# Side-chain replacements in a minibinder against Desulfobotulus hemerythrin

The target was hemerythrin from Desulfobotulus.

Target sequence: MPDHFQWQAEYAIGDPEIDAQHRMLFELANRIVTIMDPRKNFSELKASLQSLFDYIDVHFDAEEQLMEEWNYPELENHRLLHDGIRKDMVLLLKDAKDLDQLKKDLDMIINSWVLVHIRNEDAKVGVFRQKQQGSGYA

Starting binder sequence: MESKEERLLRRFKYSYHLRSLMAFLDRNFFGGDPDEEEEEIERKFRKSFKKLEKIYGEEELYKKIENFLKEN

Here is the predicted structure of the unmutated complex.
């Protein structure tokens, strides 16, 4: 199974920088979930966790800024969803007792929050933007 | 609205916990010798620590660390 998560064009929100960040998150997610033995690949796991934590928080800030610029009406609810993901990522780091549990919990966070959030909640921002831009056609 | 300092503190918290967890796992399962990835985690932690120390001072920063270590 080369890729667990497939990027689809309908996930795009219409901003080149945010869409590139989403693609990078899909690539990172695929790297992490394909680590089958974290004991043999501990260095890759460390690098991937660092990349995930550095990148996703910067991404949430950038996305929220874009939503503010676009006057997205559900921005505050979207911030709450991001804060929930942030809190669960901190708990992942604090609660892990061993490599197998860390990997299992990380895979769950990636699948349940990062990618489902992009597919479902971020896509709504793209739908809003298309309608906002289309409202100017006569 | 989150200030720049609050955002820096939030990101430092991630770095702190990541550094602590990776060191714990490495010591308990791999003999405790740092590799390039662990050295990079340490470098980013130190950079973030120095930024926050400049903003808050050492005493206040350690109080903030103590506080987020108590969080559930």
């Amino acid at each position: 199974m080369p890729d667990h998560f497939q990027w689809q064009a309908e996930y795009a929100i219409g901003d080149p920088e945010i869409d590139a960040q989403h693609r990078m998150l899909f690539e990172l997610a695929n790297r992490i979930v394909t680590i089958m033995d974290p004991r043999k690949n501990f260095s890759e796991l460390k690098a991937s966790l660092q990349s995930l934590f550095d990148y996703i928080d910067v991404h949430f800030d950038a996305e929220e800024q874009l939503m503010e610029e676009w006057n997205y009406p559900e921005l505050e609810n979207h911030r709450l969803l991001h804060d929930g993901i942030r809190k669960d990522m901190v708990l992942l780091l604090k609660d892990a007792k061993d490599l197998d549990q860390l990997k299992k919990d990380l895979d769950m966070i990636i699948n349940s929050w990062v990618l489902v959030h992009i597919r479902n909640e971020d896509a709504k921002v793209g739908v809003f933007r298309q309608k906002q831009q289309g409202s100017g056609y006569a | 609205m989150e200030s720049k300092e609050e955002r820096l503190l939030r990101r430092f918290k991630y770095s702190y916990h990541l550094r602590s967890l990776m060191a714990f796992l490495d010591r308990n399962f791999f003999g405790g010798d740092p590799d390039e990835e662990e050295e990079e985690i340490e470098r980013k932690f130190r950079k973030s620590f120095k930024k926050l120390e400049k903003i808050y001072g050492e005493e206040e920063l350690y109080k903030k660390i103590e506080n987020f270590l108590k969080e559930n």

All structures and binding outcomes described here were computed rather than measured.

## 1. E38S+F68M

E38S+F68M left predicted binding about the same and was not retained. In binder helix 2, S38 exchanged a salt bridge to target K46 for a hydrogen bond. In helix 3, M68 lost a marginal contact with target K94. Neither original contact appeared essential.

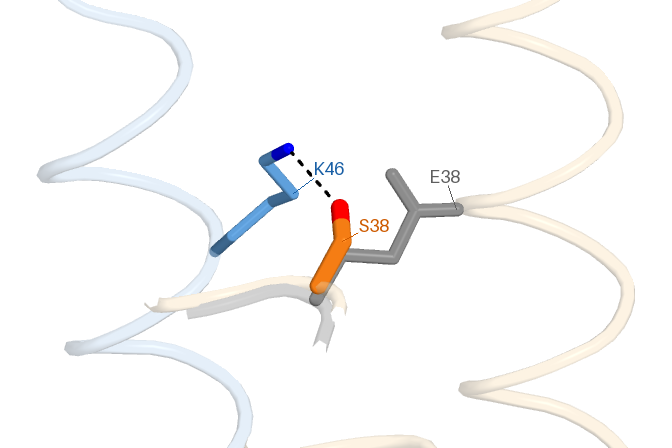
E38S beside target K46, with the old side chain gray, the new one orange and target residues blue. Each close-up shows one of several predicted models, with close polar atoms joined by dashes; only those that persist from model to model count as bonds in the text.

## 2. H17F

H17F, in helix 1, was predicted to impair binding. The phenylalanine kept histidine's packing against target L93 and K94 and added V90. However, binder Y14 lost its hydrogen bond to target D57, and binder L18 and M22 lost some packing, suggesting that the larger ring disturbed the helix's fit.

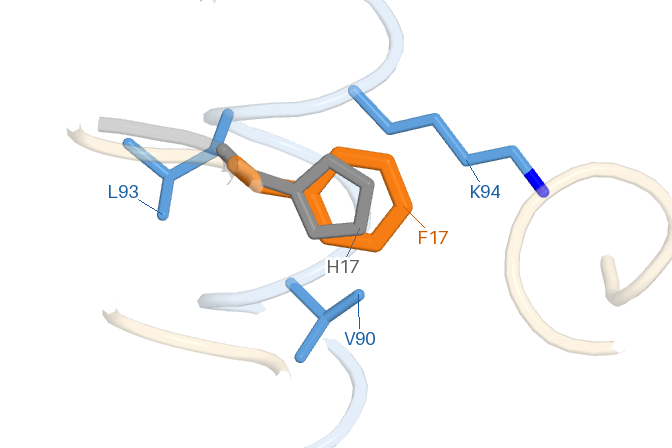
H17F with target V90, L93 and K94.

## 3. L21Y+F29M

L21Y+F29M was a far poorer predicted binder, with no reliable placement on the target. In helix 1, L21 had rested against target L93, A96 and L102, and F29 against target D98. A bulky, polar tyrosine may not suit that hydrophobic patch, although the replacements were not separated.

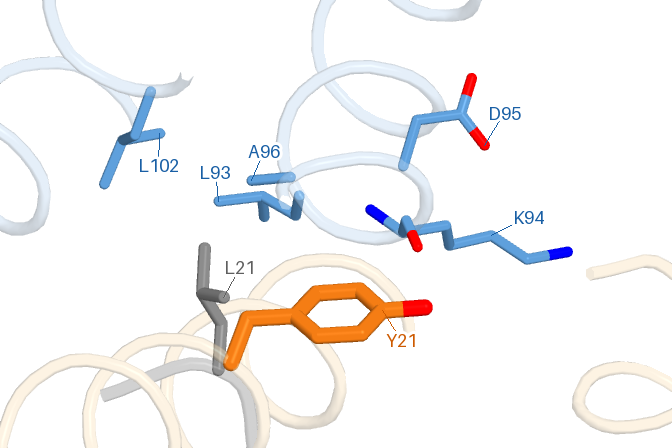
L21Y overlaid on the earlier design's pose, with target L93, K94, D95, A96 and L102.

## 4. M22F

M22F was predicted to improve binding and became the working design. Methionine in helix 1 had packed against target F42, K46 and L49. Phenylalanine kept K46 and L49 but contacted Q50 instead of F42, while binder L18 gained target F53. The rigid ring plausibly fitted the leucine and the aliphatic parts of the lysine and glutamine better.

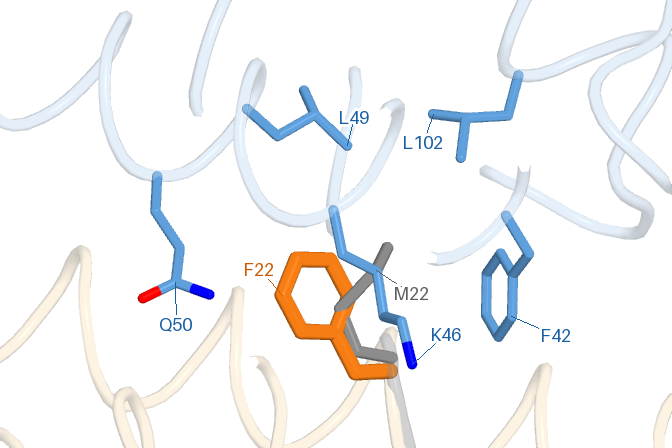
M22F with target F42, K46, L49, Q50 and L102.

## 5. Y14F+E71S

Relative to the new working design, Y14F+E71S was predicted to impair binding. In helix 1, F14 kept contact with target F53, D57 and V90 and added R86 and M89, but could not hydrogen-bond to D57. Near the binder's C terminus, S71 lost a backbone hydrogen bond to target K94. Either replacement could have contributed.

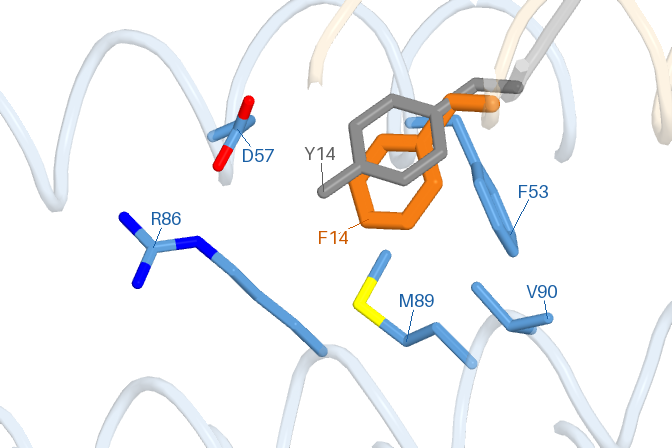
Y14F with target F53, D57, R86, M89 and V90.

## 6. Y14F

Y14F alone also gave a poorer predicted binder. The ring again gained target R86 and lost the hydrogen bond to D57. Binder L18, F22 and L25 lost contact with target F53, Q50 and D98, respectively, so removing the hydroxyl may have altered how the whole helix sat.

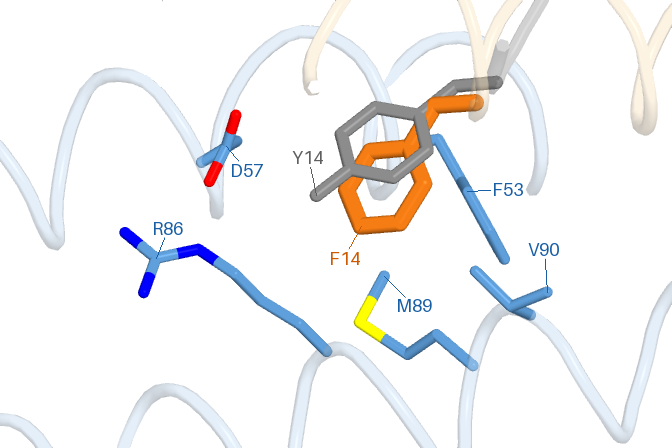
Y14F with target F53, D57, R86, M89 and V90.

## 7. K13L+L25W

K13L+L25W was predicted to impair binding severely, and no dependable complex emerged. Both positions lay in helix 1, where K13 had only grazed target V90 and L25 had packed against target F42, D98 and L99. Crowding by tryptophan was a plausible cause, but was not tested separately.

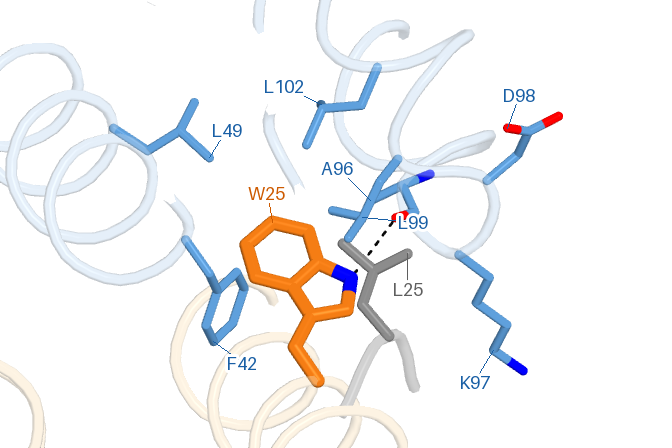
L25W with target F42, L49, A96, K97, D98, L99 and L102.

## 8. R11V+L18A

R11V+L18A was a much poorer predicted binder. In helix 1, V11 gave up salt bridges to target D57 and D61. L18 had packed against target L49, Q50, F53 and L93, whereas alanine scarcely reached L93. The smaller side chain probably left this central, largely hydrophobic patch underfilled, though its share of the loss was unresolved.

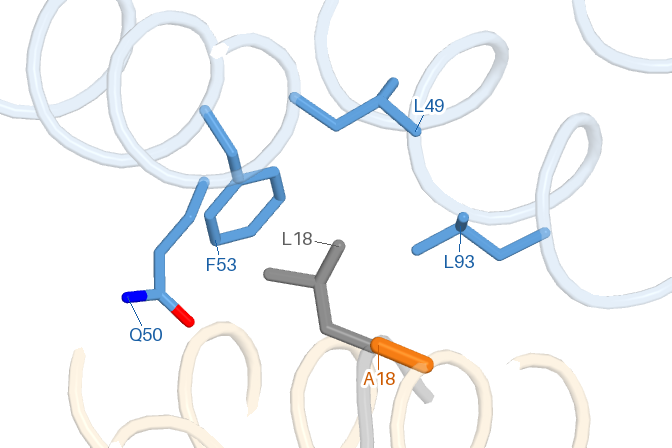
L18A with target L49, Q50, F53 and L93.

## 9. F22Y+E71A

F22Y+E71A was predicted to impair binding greatly. Y22 hydrogen-bonded to target Q50 and the backbone of K46, but lost packing against L49. A71 preserved the backbone hydrogen bond to target K94, although binder L69 lost its own. The new polar contacts may have compensated poorly for hydrophobic packing, but neither replacement was isolated.

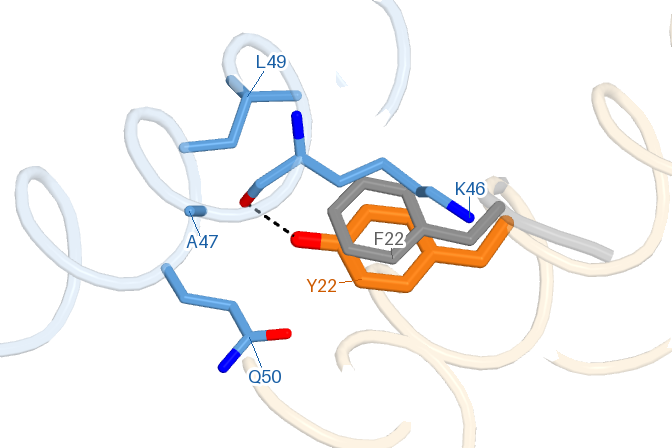
F22Y with target K46, A47, L49 and Q50.

## 10. L25E+N72V

L25E+N72V gave a poorer predicted binder. E25 remained against target F42 and L99 but lost D98, and binder L21 lost target L93 and L102. The terminal V72, like asparagine, only brushed target K87 and L91. A carboxylate between hydrophobic residues and near an aspartate seemed the likelier liability.

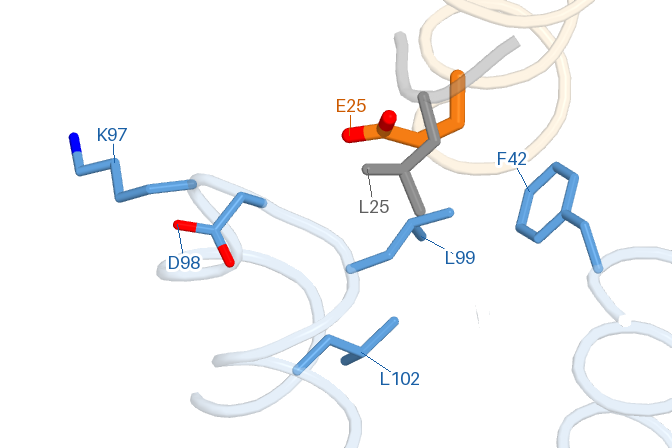
L25E with target F42, K97, D98, L99 and L102.

## 11. E2L+R11S

E2L+R11S was predicted to improve binding and joined M22F in the working design. In the binder's N-terminal loop, L2 made no stable contact but removed a negative charge near target D61. S11 replaced the salt bridges to target D57 and D61 with a hydrogen bond to D57. Binder Y14 lost its hydrogen bond to that aspartate, and binder H17 gained target V90. Reduced repulsion or a closer fit could explain the gain, which could not be assigned to either replacement.

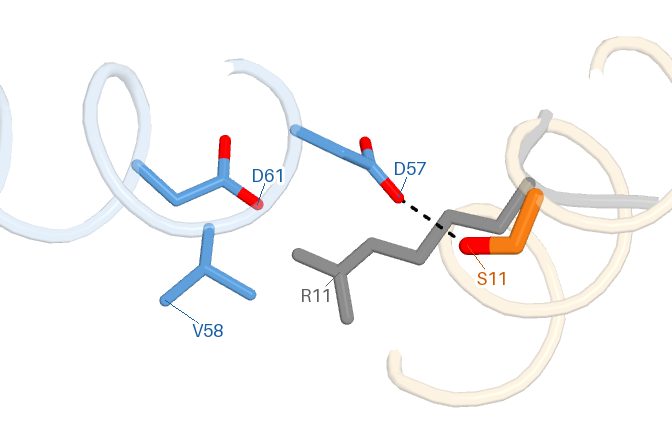
R11S with target D57, V58 and D61.

## 12. N28R+E37K

Against the updated working design, N28R+E37K was a far poorer predicted binder and could not be positioned with confidence. N28, in helix 1, had made no lasting contact. E37, in helix 2, had packed against target S43, K46 and A47. The added positive charge may have been repelled by basic target residues such as K46.

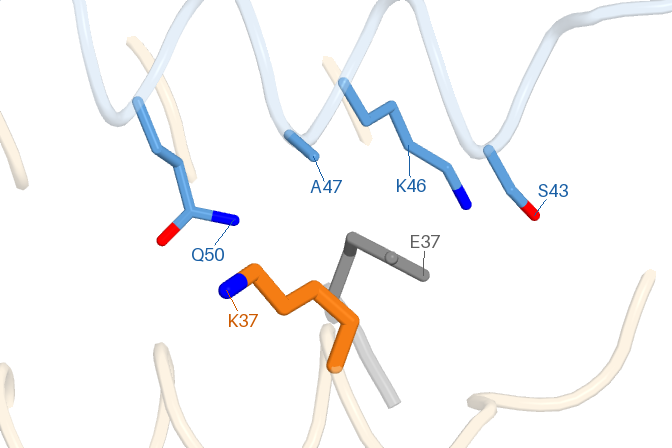
E37K overlaid on the earlier design's pose, with target S43, K46, A47 and Q50.

## 13. F22L+F29N

F22L+F29N was predicted to impair binding. L22 contacted target F42 and K46 but no longer L49 or Q50. N29 lost the packing against target D98 and made only a glancing contact with L99. Both replacements removed an aromatic surface from helix 1, and either could have loosened its fit.

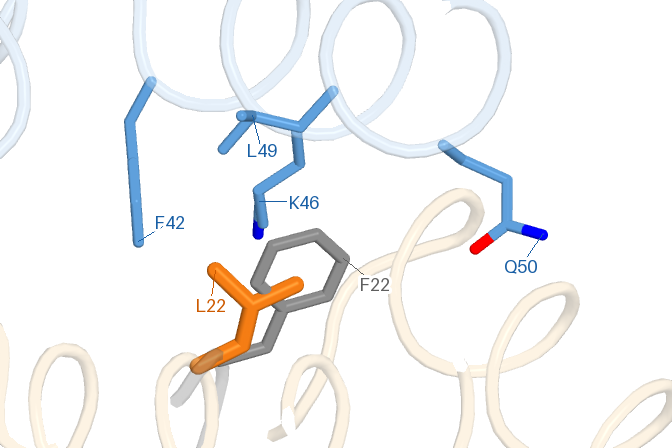
F22L with target F42, K46, L49 and Q50.

## 14. Y14F

Y14F, now in the background containing E2L+R11S, was again a poorer predicted binder. Y14 already lacked its hydrogen bond to target D57, so that bond could not explain the preference. F14 gained target I56 and R86, while binder S11 lost its hydrogen bond to D57. As before, binder L18 and L25 lost target F53 and D98, consistent with a shifted helix.

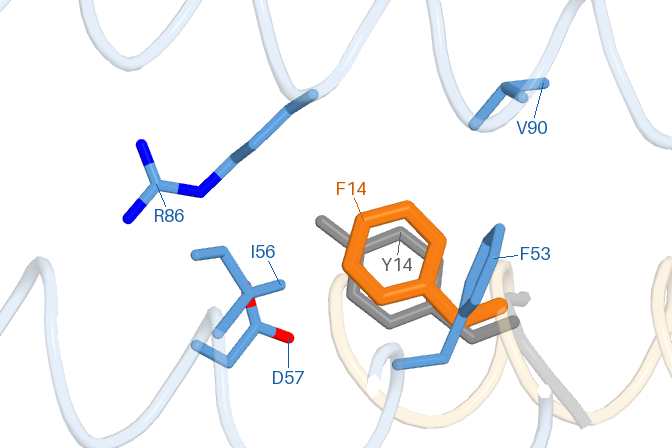
Y14F with target F53, I56, D57, R86 and V90.

## 15. R10W+E37N

R10W+E37N was predicted to impair binding sharply. In helix 1, W10 packed against target I56, D57, R86 and V90, but surrendered arginine's salt bridges to D57 and D61. N37 hydrogen-bonded to target S43 and lost a backbone hydrogen bond to Q50. The acidic patch probably needed a remaining cationic partner, although E37N may also have contributed.

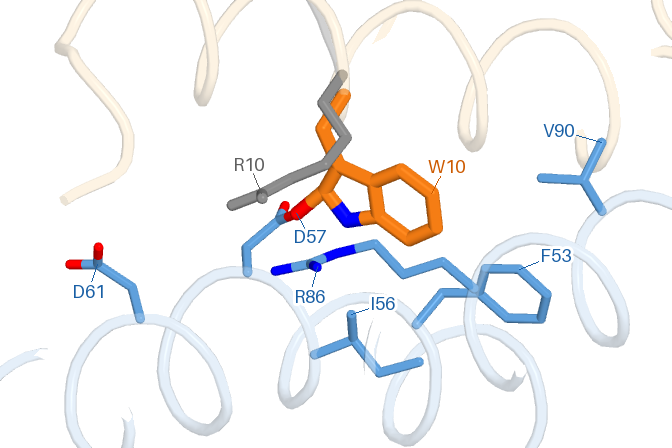
R10W with target F53, I56, D57, D61, R86 and V90.

## 16. H17L+F30P

H17L+F30P was a much poorer predicted binder. L17 retained histidine's contacts with target V90, L93 and K94. F30 had packed against target R39, F42 and L99, whereas proline only skimmed F42. Losing the ring and distorting the end of helix 1 offered a likely explanation, though H17L was not tested alone.

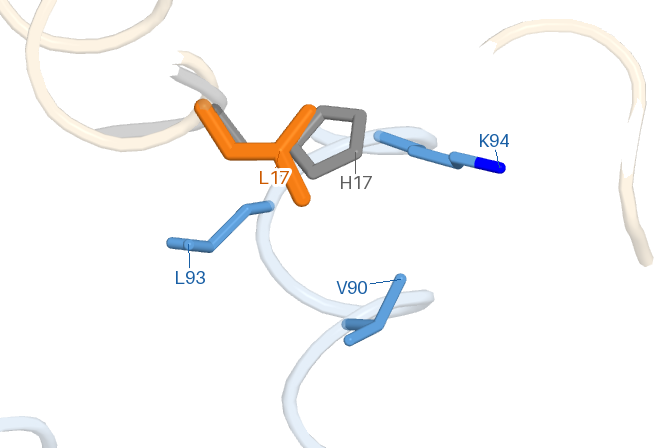
H17L with target V90, L93 and K94.

## Final design and target preferences

The best design carried E2L+R11S+M22F. It was a better predicted binder than the starting design, with a confidently modelled interface.

Final binder sequence: MLSKEERLLRSFKYSYHLRSLFAFLDRNFFGGDPDEEEEEIERKFRKSFKKLEKIYGEEELYKKIENFLKEN

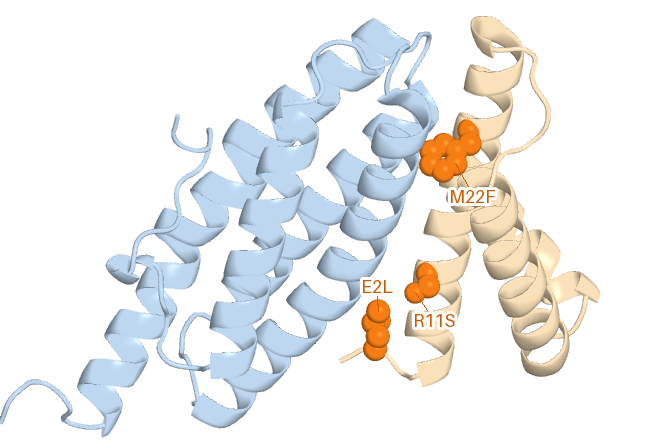
The final complex, with the target pale blue, the binder pale orange and side chains differing from the start shown as orange spheres.

The predictions favored a closely fitted, largely hydrophobic face on binder helix 1. Single replacements supported tyrosine over phenylalanine at 14, against target F53, D57 and V90; histidine over phenylalanine at 17, beside target L93 and K94; and phenylalanine over methionine at 22, against target K46, L49 and Q50. Paired replacements suggested keeping leucine at binder positions 18, 21 and 25, along target F53, L93, L102 and L99, and phenylalanine at 29 and 30, near target D98 and F42.

Around this core, the predictions favored binder R10 opposite target D57 and D61, an uncharged residue at 2 together with serine at 11, and glutamate at 37 near target K46. Variants that enlarged or shrank the core leucines, put charge among them, added a hydroxyl to F22, placed proline at 30 or made position 37 positive all had poorer predicted binding, though each carried a second replacement. New contacts were a poor guide when they came at the expense of packing elsewhere along the helix.